Tuning a minibinder against a gammaproteobacterial anti-sigma factor

The starting design is a helical minibinder of 91 residues, modelled against a helical face of an anti-sigma factor from unclassified Gammaproteobacteria. All structures and binding changes described here come from computation, with nothing measured in the lab.

Target sequence, possibly a single domain of the protein: MADKRKKIKERRGQTSKLIDHMLVERHQLLALLLQTSSIKAEKPSDTDLDLLNEFCQVLVDYIAAGHFGLYERIVKKKERRKSVAGTAVQVYPEIDETTQIALSFNEKYDPDNAATDLSQLHEDLSGLGVALTTRIEMEDQLIQQLFDASASVRA

Starting binder sequence: MKKKKSKEEEKDEKRLERIAKRIGEQSPNIDGPQLEVILAIIYALFSLAKMGLLSSREIPVYMKAFRDLGIPDDLVEELEEVLMSVLKRKK

Co-folded model of the target and the binder:
Amino acid sequence: MADKRKKIKERRGQTSKLIDHMLVERHQLLALLLQTSSIKAEKPSDTDLDLLNEFCQVLVDYIAAGHFGLYERIVKKKERRKSVAGTAVQVYPEIDETTQIALSFNEKYDPDNAATDLSQLHEDLSGLGVALTTRIEMEDQLIQQLFDASASVRA
Amino acid sequence: MKKKKSKEEEKDEKRLERIAKRIGEQSPNIDGPQLEVILAIIYALFSLAKMGLLSSREIPVYMKAFRDLGIPDDLVEELEEVLMSVLKRKK
């Protein structure tokens, strides 16, 4: 009985690993966001431009790849975890809106664009930061439901 | 369904909100867009701490960065204390 979390953790091993992966990428994204917010937009160095490019790559990876797959899988597993599926339907429109904001940011600051103008970088990062905060809050609601739904199953 | 918050979690959330408000009021040298980025990161770190997924090794890195950006030392210390307290409860 003292090993209260071991069996639940093993049953949720794949979901927990996906969540852990998402949270590691979230940390990387937030650290890069903070560093990018300090770029001198009027006179960026080569290192600043490399940083912005790295930020854009991590942003796309966070938004579009494994996290999107996890979210869609949770929604499609409605039969097993109704509380999680209900939360996902409720938060999905806001998550989708933040995805569009992030993709627009990435398109604007894509290094393949010929005349990258950084004069709006700080304002765009502020809007993106608000969007990412909203997304993080919505994702945390899903994560909390995943833990709560797993705990209720054993009763 | 609903989540259960302890009274300690509610206290930490209210304390964090007060710290965030004071950061906005007492950091006039940080422009508005950068301040909003910083506040978004603070809330994200708090969320990670509540889940037990914030590394204690990363906290000093963020606290130093916040000080370097001009956030008052006393607010950075209060923020660090909240994050560490929440993290310790999840261990």

The binder's second helix lies along the target. At one end, its Gln34 and Glu36 form hydrogen bonds with target serines. In the middle, its Val37, Ile41 and Ala44 meet a hydrophobic patch that includes the target's Leu30, Leu33 and Leu34. Farther along, its Leu48 reaches the target's Leu23 and Arg26, and its Met51 reaches Ile143 and Phe147. From the third helix, binder residues Glu58 and Tyr62 hydrogen bond to the target's His27, while Phe66 and Leu69 cover the target's Leu34. Each variant adds a binder mutation to the best design so far and is compared with that design.

The P33D variant is predicted to bind on a par with the starting design. In the binder's second helix, Pro33 rests against the target's His122, Glu123 and Ser126. Aspartate keeps those neighbors and adds a hydrogen bond to the backbone of Glu123. It also brings a negative charge near an acidic residue, which may cancel any benefit. The mutation is not kept.

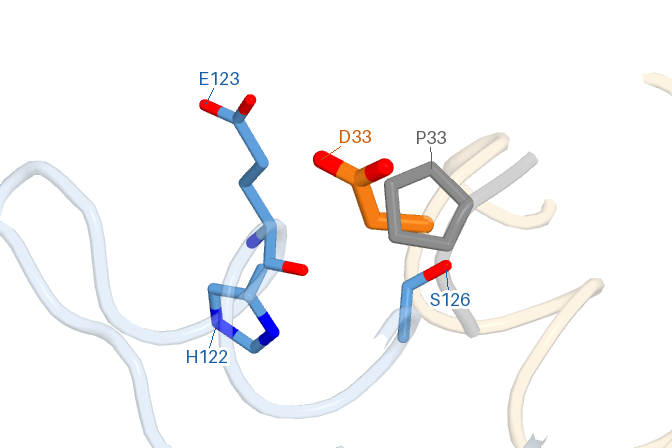
P33D beside the target's His122, Glu123 and Ser126, with the old side chain in gray, the new one in orange and target residues in blue. Throughout, dashed lines are the polar contacts of just the one model drawn; only those that persist from model to model count as bonds in the text.

K91Q improves predicted affinity. Neither lysine nor glutamine at the binder's C-terminus makes lasting contact with the target. Elsewhere, binder Met51 gains contact with target Gln144 and binder Tyr62 with target Leu30, while binder Leu48 leaves target Leu23 and binder Glu58 loses its hydrogen bond to target His27. These scattered shifts do not clearly explain the gain. K91Q is carried forward in the best design so far.

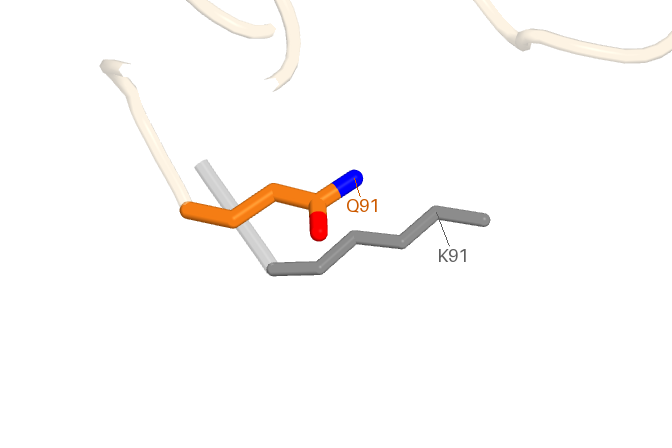
K91Q, with no target residue near enough to be drawn.

The L69E variant is expected to lose affinity. Leu69, in the binder's third helix, lies against the target's Leu34. Glutamate still reaches that leucine and adds a hydrogen bond to the target's Ser38. The likely problem is that a carboxylate is costly to strip of water and makes a poor cover for a hydrophobic side chain, so the new bond does not repay the loss. Leucine stays.

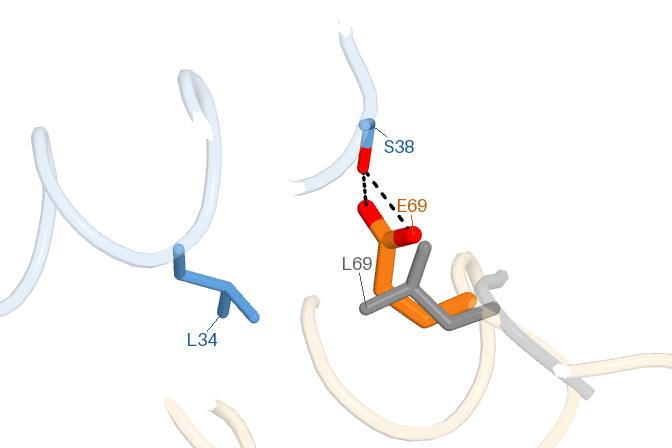
L69E with the target's Leu34 and Ser38.

With I41R, predicted binding is far weaker than that of the best design so far. Ile41 sits in the middle of the binder's second helix, against the target's Leu33 and Leu34. With arginine, the complex cannot be modelled reliably, so its contacts are unknown. A long, charged side chain plausibly finds neither room nor a polar partner among these leucines. The mutation is dropped.

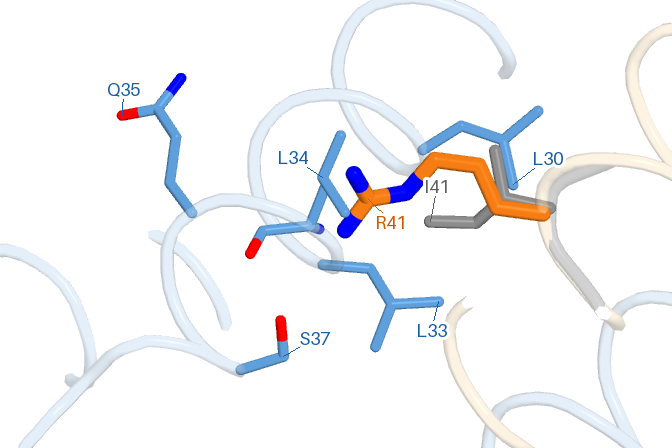
I41R laid onto the earlier design's pose, with the target's Leu30, Leu33, Leu34 and Ser37.

M1Q leaves predicted affinity as it is. The binder's N-terminal methionine makes a backbone hydrogen bond to the target's Gln145 in the starting model, but has no stable contact in the best design so far. Glutamine has none either, which suggests that this end of the chain contributes little. Methionine is retained.

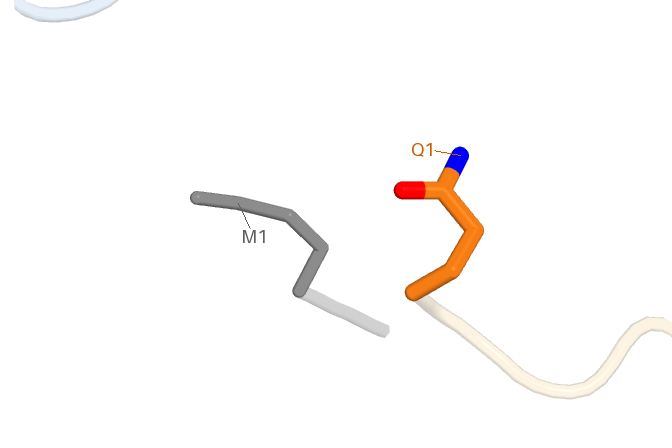
M1Q, with the old binder laid onto the new pose and no target residue close enough to show.

The E58R variant is predicted to lose a great deal of affinity. Glu58, in the binder's third helix, leans on the target's His27. Arginine reverses the charge and lengthens the side chain, and the resulting model is too uncertain to read contacts from. Histidine can pair favorably with a carboxylate, so exchanging that partner for a bulky cation may be what hurts. Glutamate stays.

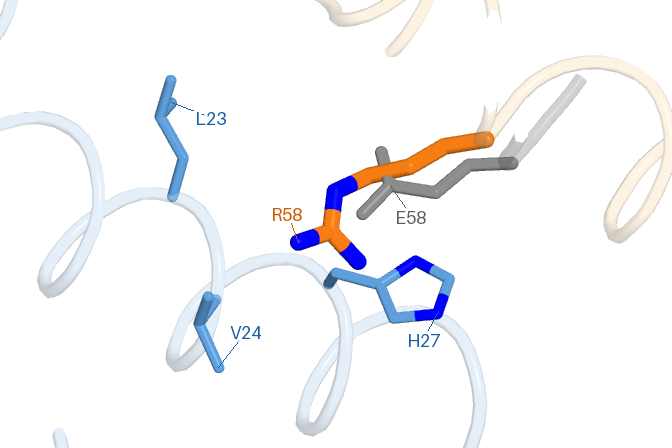
E58R near the target's Leu23, Val24 and His27.

For I41K, computed binding is much weaker than that of the best design so far. The binder's isoleucine against target Leu33 and Leu34 gives way to lysine, and no dependable arrangement of the complex emerges. Lysine is slimmer than arginine but still long and charged, so the same mismatch with the leucine patch probably applies. It is not kept.

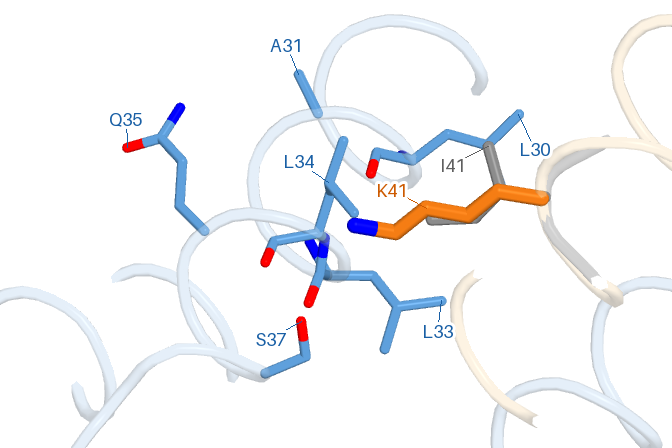
I41K laid onto the earlier design's pose, with the target's Leu30, Leu33, Leu34 and Ser37.

F66I weakens predicted affinity. Phe66, in the binder's third helix, sits against the target's Leu34, whereas isoleucine only grazes it. Elsewhere, binder Gln34 loses its hydrogen bond to target Ser38, while binder Asp31 gains one to target His122 and binder Ile41 meets target Leu30. Both side chains at position 66 are hydrophobic, so the ring's reach and shape seem to be what matter. Phenylalanine stays.

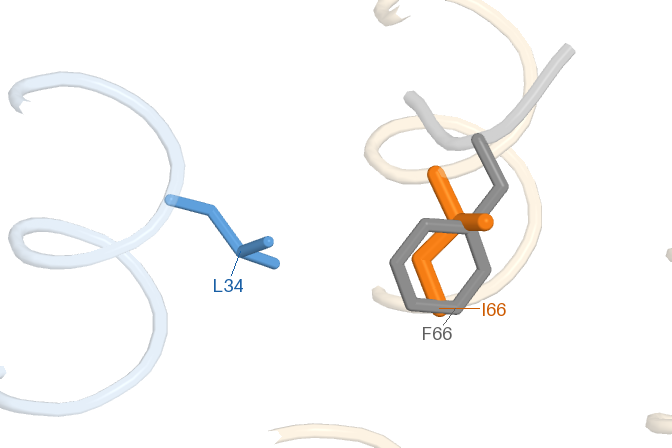
F66I with the target's Leu34.

The I38L variant is expected to bind less tightly. Ile38, in the binder's second helix, makes only glancing contact with the target's Leu34, and with leucine the binder's placement becomes uncertain. So light a contact does not explain the loss. Moving the side chain's branch point might disturb the binder's own packing, but that is a guess. The mutation is set aside.

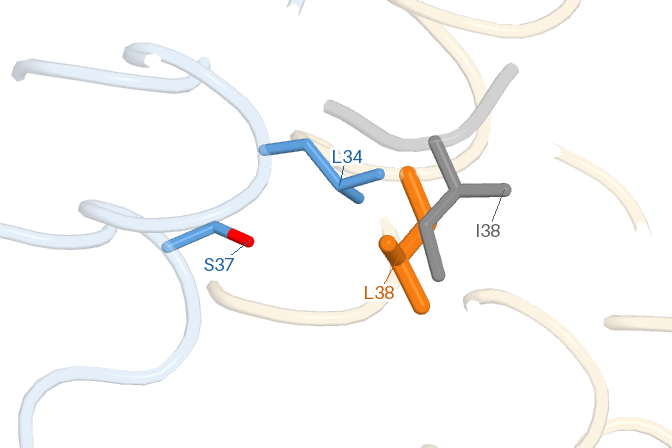
I38L near the target's Leu34 and Ser37.

With E58N, modelled binding is weaker than that of the best design so far. Like the binder's glutamate, asparagine touches the target's His27, and it even adds a hydrogen bond to it. Taken with E58R, this suggests that the negative charge of glutamate, perhaps together with its length, counts for more than a neutral hydrogen bond. Glu58 is retained.

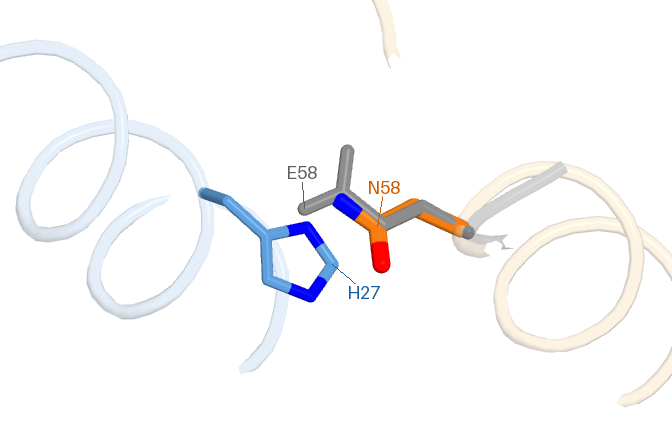
E58N with the target's His27.

I41Y sharply lowers predicted affinity. Tyrosine replaces the binder's isoleucine against target Leu33 and Leu34, and the prediction no longer settles on a trustworthy complex. Since tyrosine is uncharged, charge alone cannot account for the losses at this position. Arginine, lysine and tyrosine all reach farther than isoleucine and end in polar groups, which points to a confined, nonpolar site. Isoleucine stays.

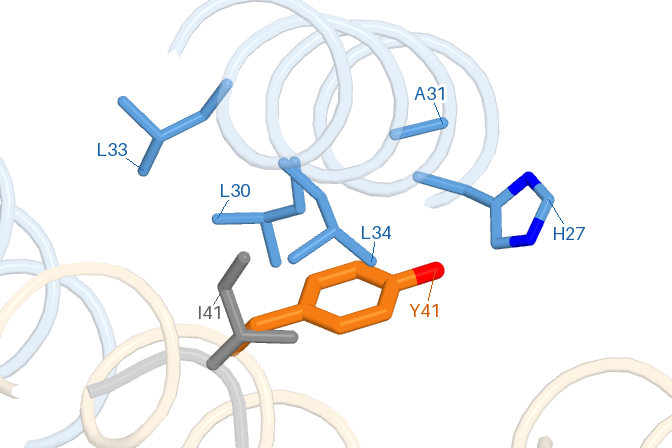
I41Y among the target's His27, Leu30, Ala31, Leu33 and Leu34.

The V37P variant is predicted to lose much of its affinity. The binder's Val37 nestles among the target's Leu33, Ser37, Leu125 and Ser126, and with proline the binder cannot be placed with any certainty. Proline lacks the backbone amide hydrogen that helical hydrogen bonding requires, so it may distort the second helix as well as spoil valine's fit. It is not kept.

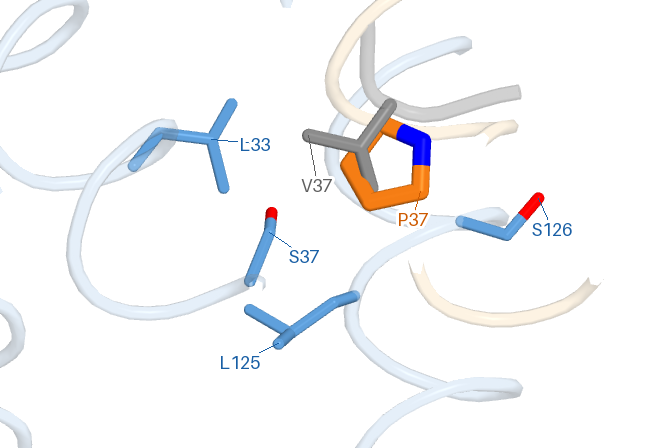
V37P with the target's Leu33, Ser37, Leu125 and Ser126.

For Y62H, predicted binding is weaker than that of the best design so far. Tyr62, in the binder's third helix, hydrogen bonds to both the side chain and the backbone of the target's His27, and lies against that residue and Leu30. Histidine keeps the side-chain bond and the contact with His27 but loses the backbone bond and Leu30. The smaller ring apparently cannot span the same surface, and tyrosine stays.

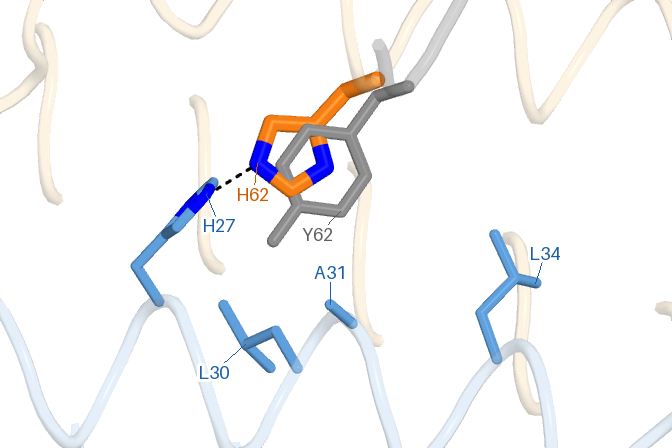
Y62H with the target's His27, Leu30, Ala31 and Leu34.

I41A leaves computed affinity about where it was. Alanine at this binder position still touches the target's Leu34 but gives up isoleucine's contact with Leu33. Beside the arginine, lysine and tyrosine results, this suggests that the site tolerates being underfilled far better than it tolerates a longer side chain with a polar tip. With no gain, the design keeps Ile41.

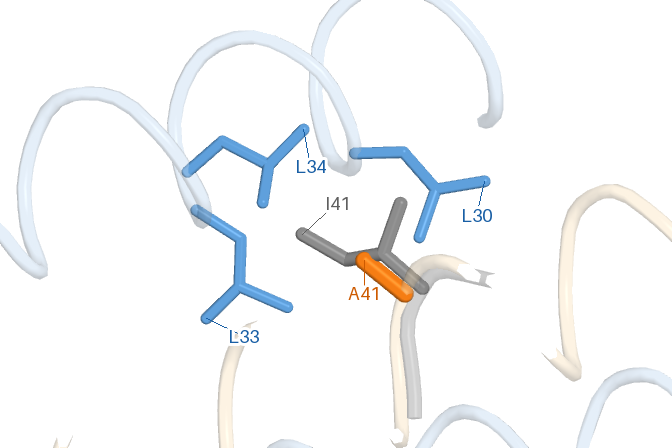
I41A with the target's Leu30, Leu33 and Leu34.

The M51A variant is expected to gain affinity. Met51, at the far end of the binder's second helix, now lies against the target's Asp140 and Gln144, and alanine retains only the contact with Asp140. A flexible, hydrophobic methionine may earn little against these polar residues, while alanine favors a helix and could let it settle more easily. M51A joins K91Q in the best design so far.

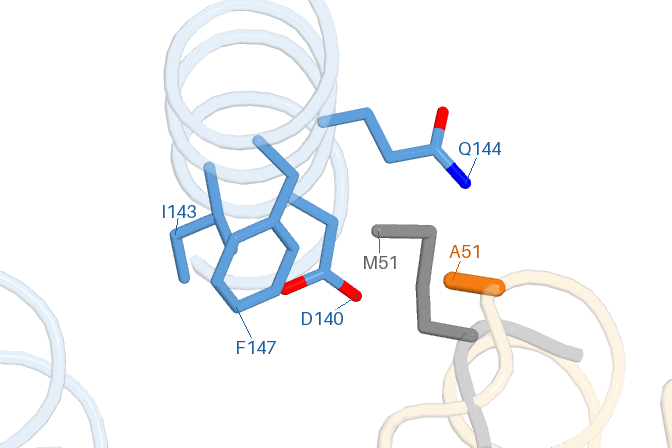
M51A with the target's Asp140, Ile143, Gln144 and Phe147.

With L48Q, predicted binding is far stronger than that of the best design so far. Leu48, in the binder's second helix, touches the target's Arg26 and Ile136. Glutamine preserves both contacts and adds a hydrogen bond to Arg26. The likely advantage is that its methylene groups can still lie against nonpolar surface while its amide gives the arginine a partner that leucine cannot offer. L48Q is carried forward with K91Q and M51A.

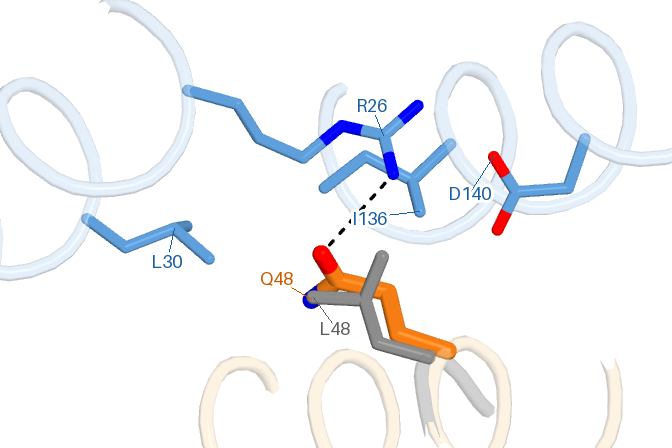
L48Q with the target's Arg26, Leu30, Ile136 and Asp140.

P33D, tried again in this updated design, leaves predicted affinity essentially unchanged. Proline and aspartate at this binder position each touch only the target's His122, and the variant gains a distant contact between binder Leu53 and target Phe147. As before, this edge of the interface seems indifferent to the swap, and proline stays.

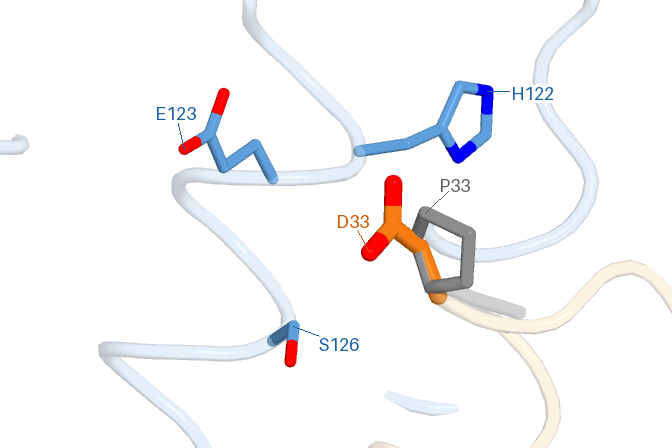
P33D in the updated design, near the target's His122, Glu123 and Ser126.

The E36D variant is expected to keep the affinity of the best design so far. Glu36, in the binder's second helix, rests against the target's Ser126 and hydrogen bonds to it. Aspartate does the same, so a carboxylate on either length of side chain appears to serve. The mutation is not adopted.

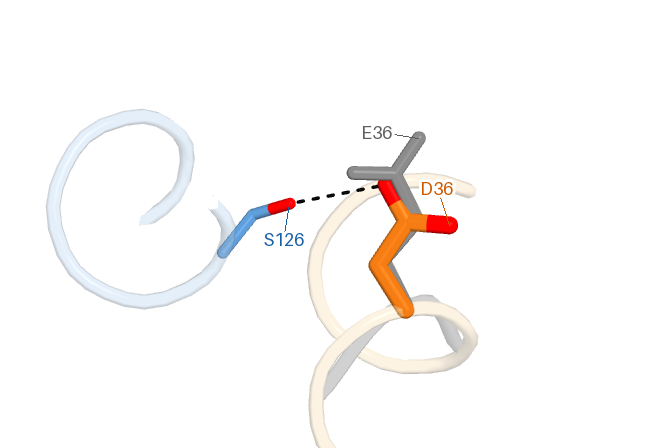
E36D with the target's Ser126.

The best design overall carries L48Q, M51A and K91Q. Its interface is modelled with confidence, and it is predicted to bind far more strongly than the starting design.

Final binder sequence: MKKKKSKEEEKDEKRLERIAKRIGEQSPNIDGPQLEVILAIIYALFSQAKAGLLSSREIPVYMKAFRDLGIPDDLVEELEEVLMSVLKRKQ

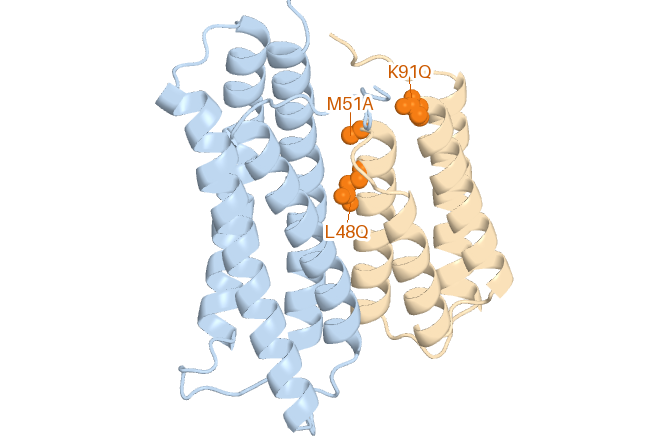
The whole final complex, with the target in pale blue, the binder in pale orange and the side chains that differ from the start as orange spheres.

The predictions favor a binder that covers the target's Leu30, Leu33 and Leu34 with well-fitted nonpolar side chains. On the binder, that means valine at 37, isoleucine or alanine at 41, phenylalanine at 66 and leucine at 69, with isoleucine retained at 38. The target's His27 is best served by binder Glu58 and Tyr62. At one end of the interface, binder Gln34 and an acidic residue at 36 hydrogen bond to target serines. At the other, the predictions favor alanine at binder position 51 and, above all, glutamine at 48 as a partner for the target's Arg26. Glutamine at 91 is also favored, for no evident structural reason.

The predictions disfavor long polar or charged side chains at binder position 41, proline at 37, glutamate at 69, smaller replacements for the rings at 62 and 66, and loss of the acid at 58. An added hydrogen bond is favored where it preserves the existing fit and chemistry, as at 48, but does not appear to make up for surrendering hydrophobic cover or a well-placed charge.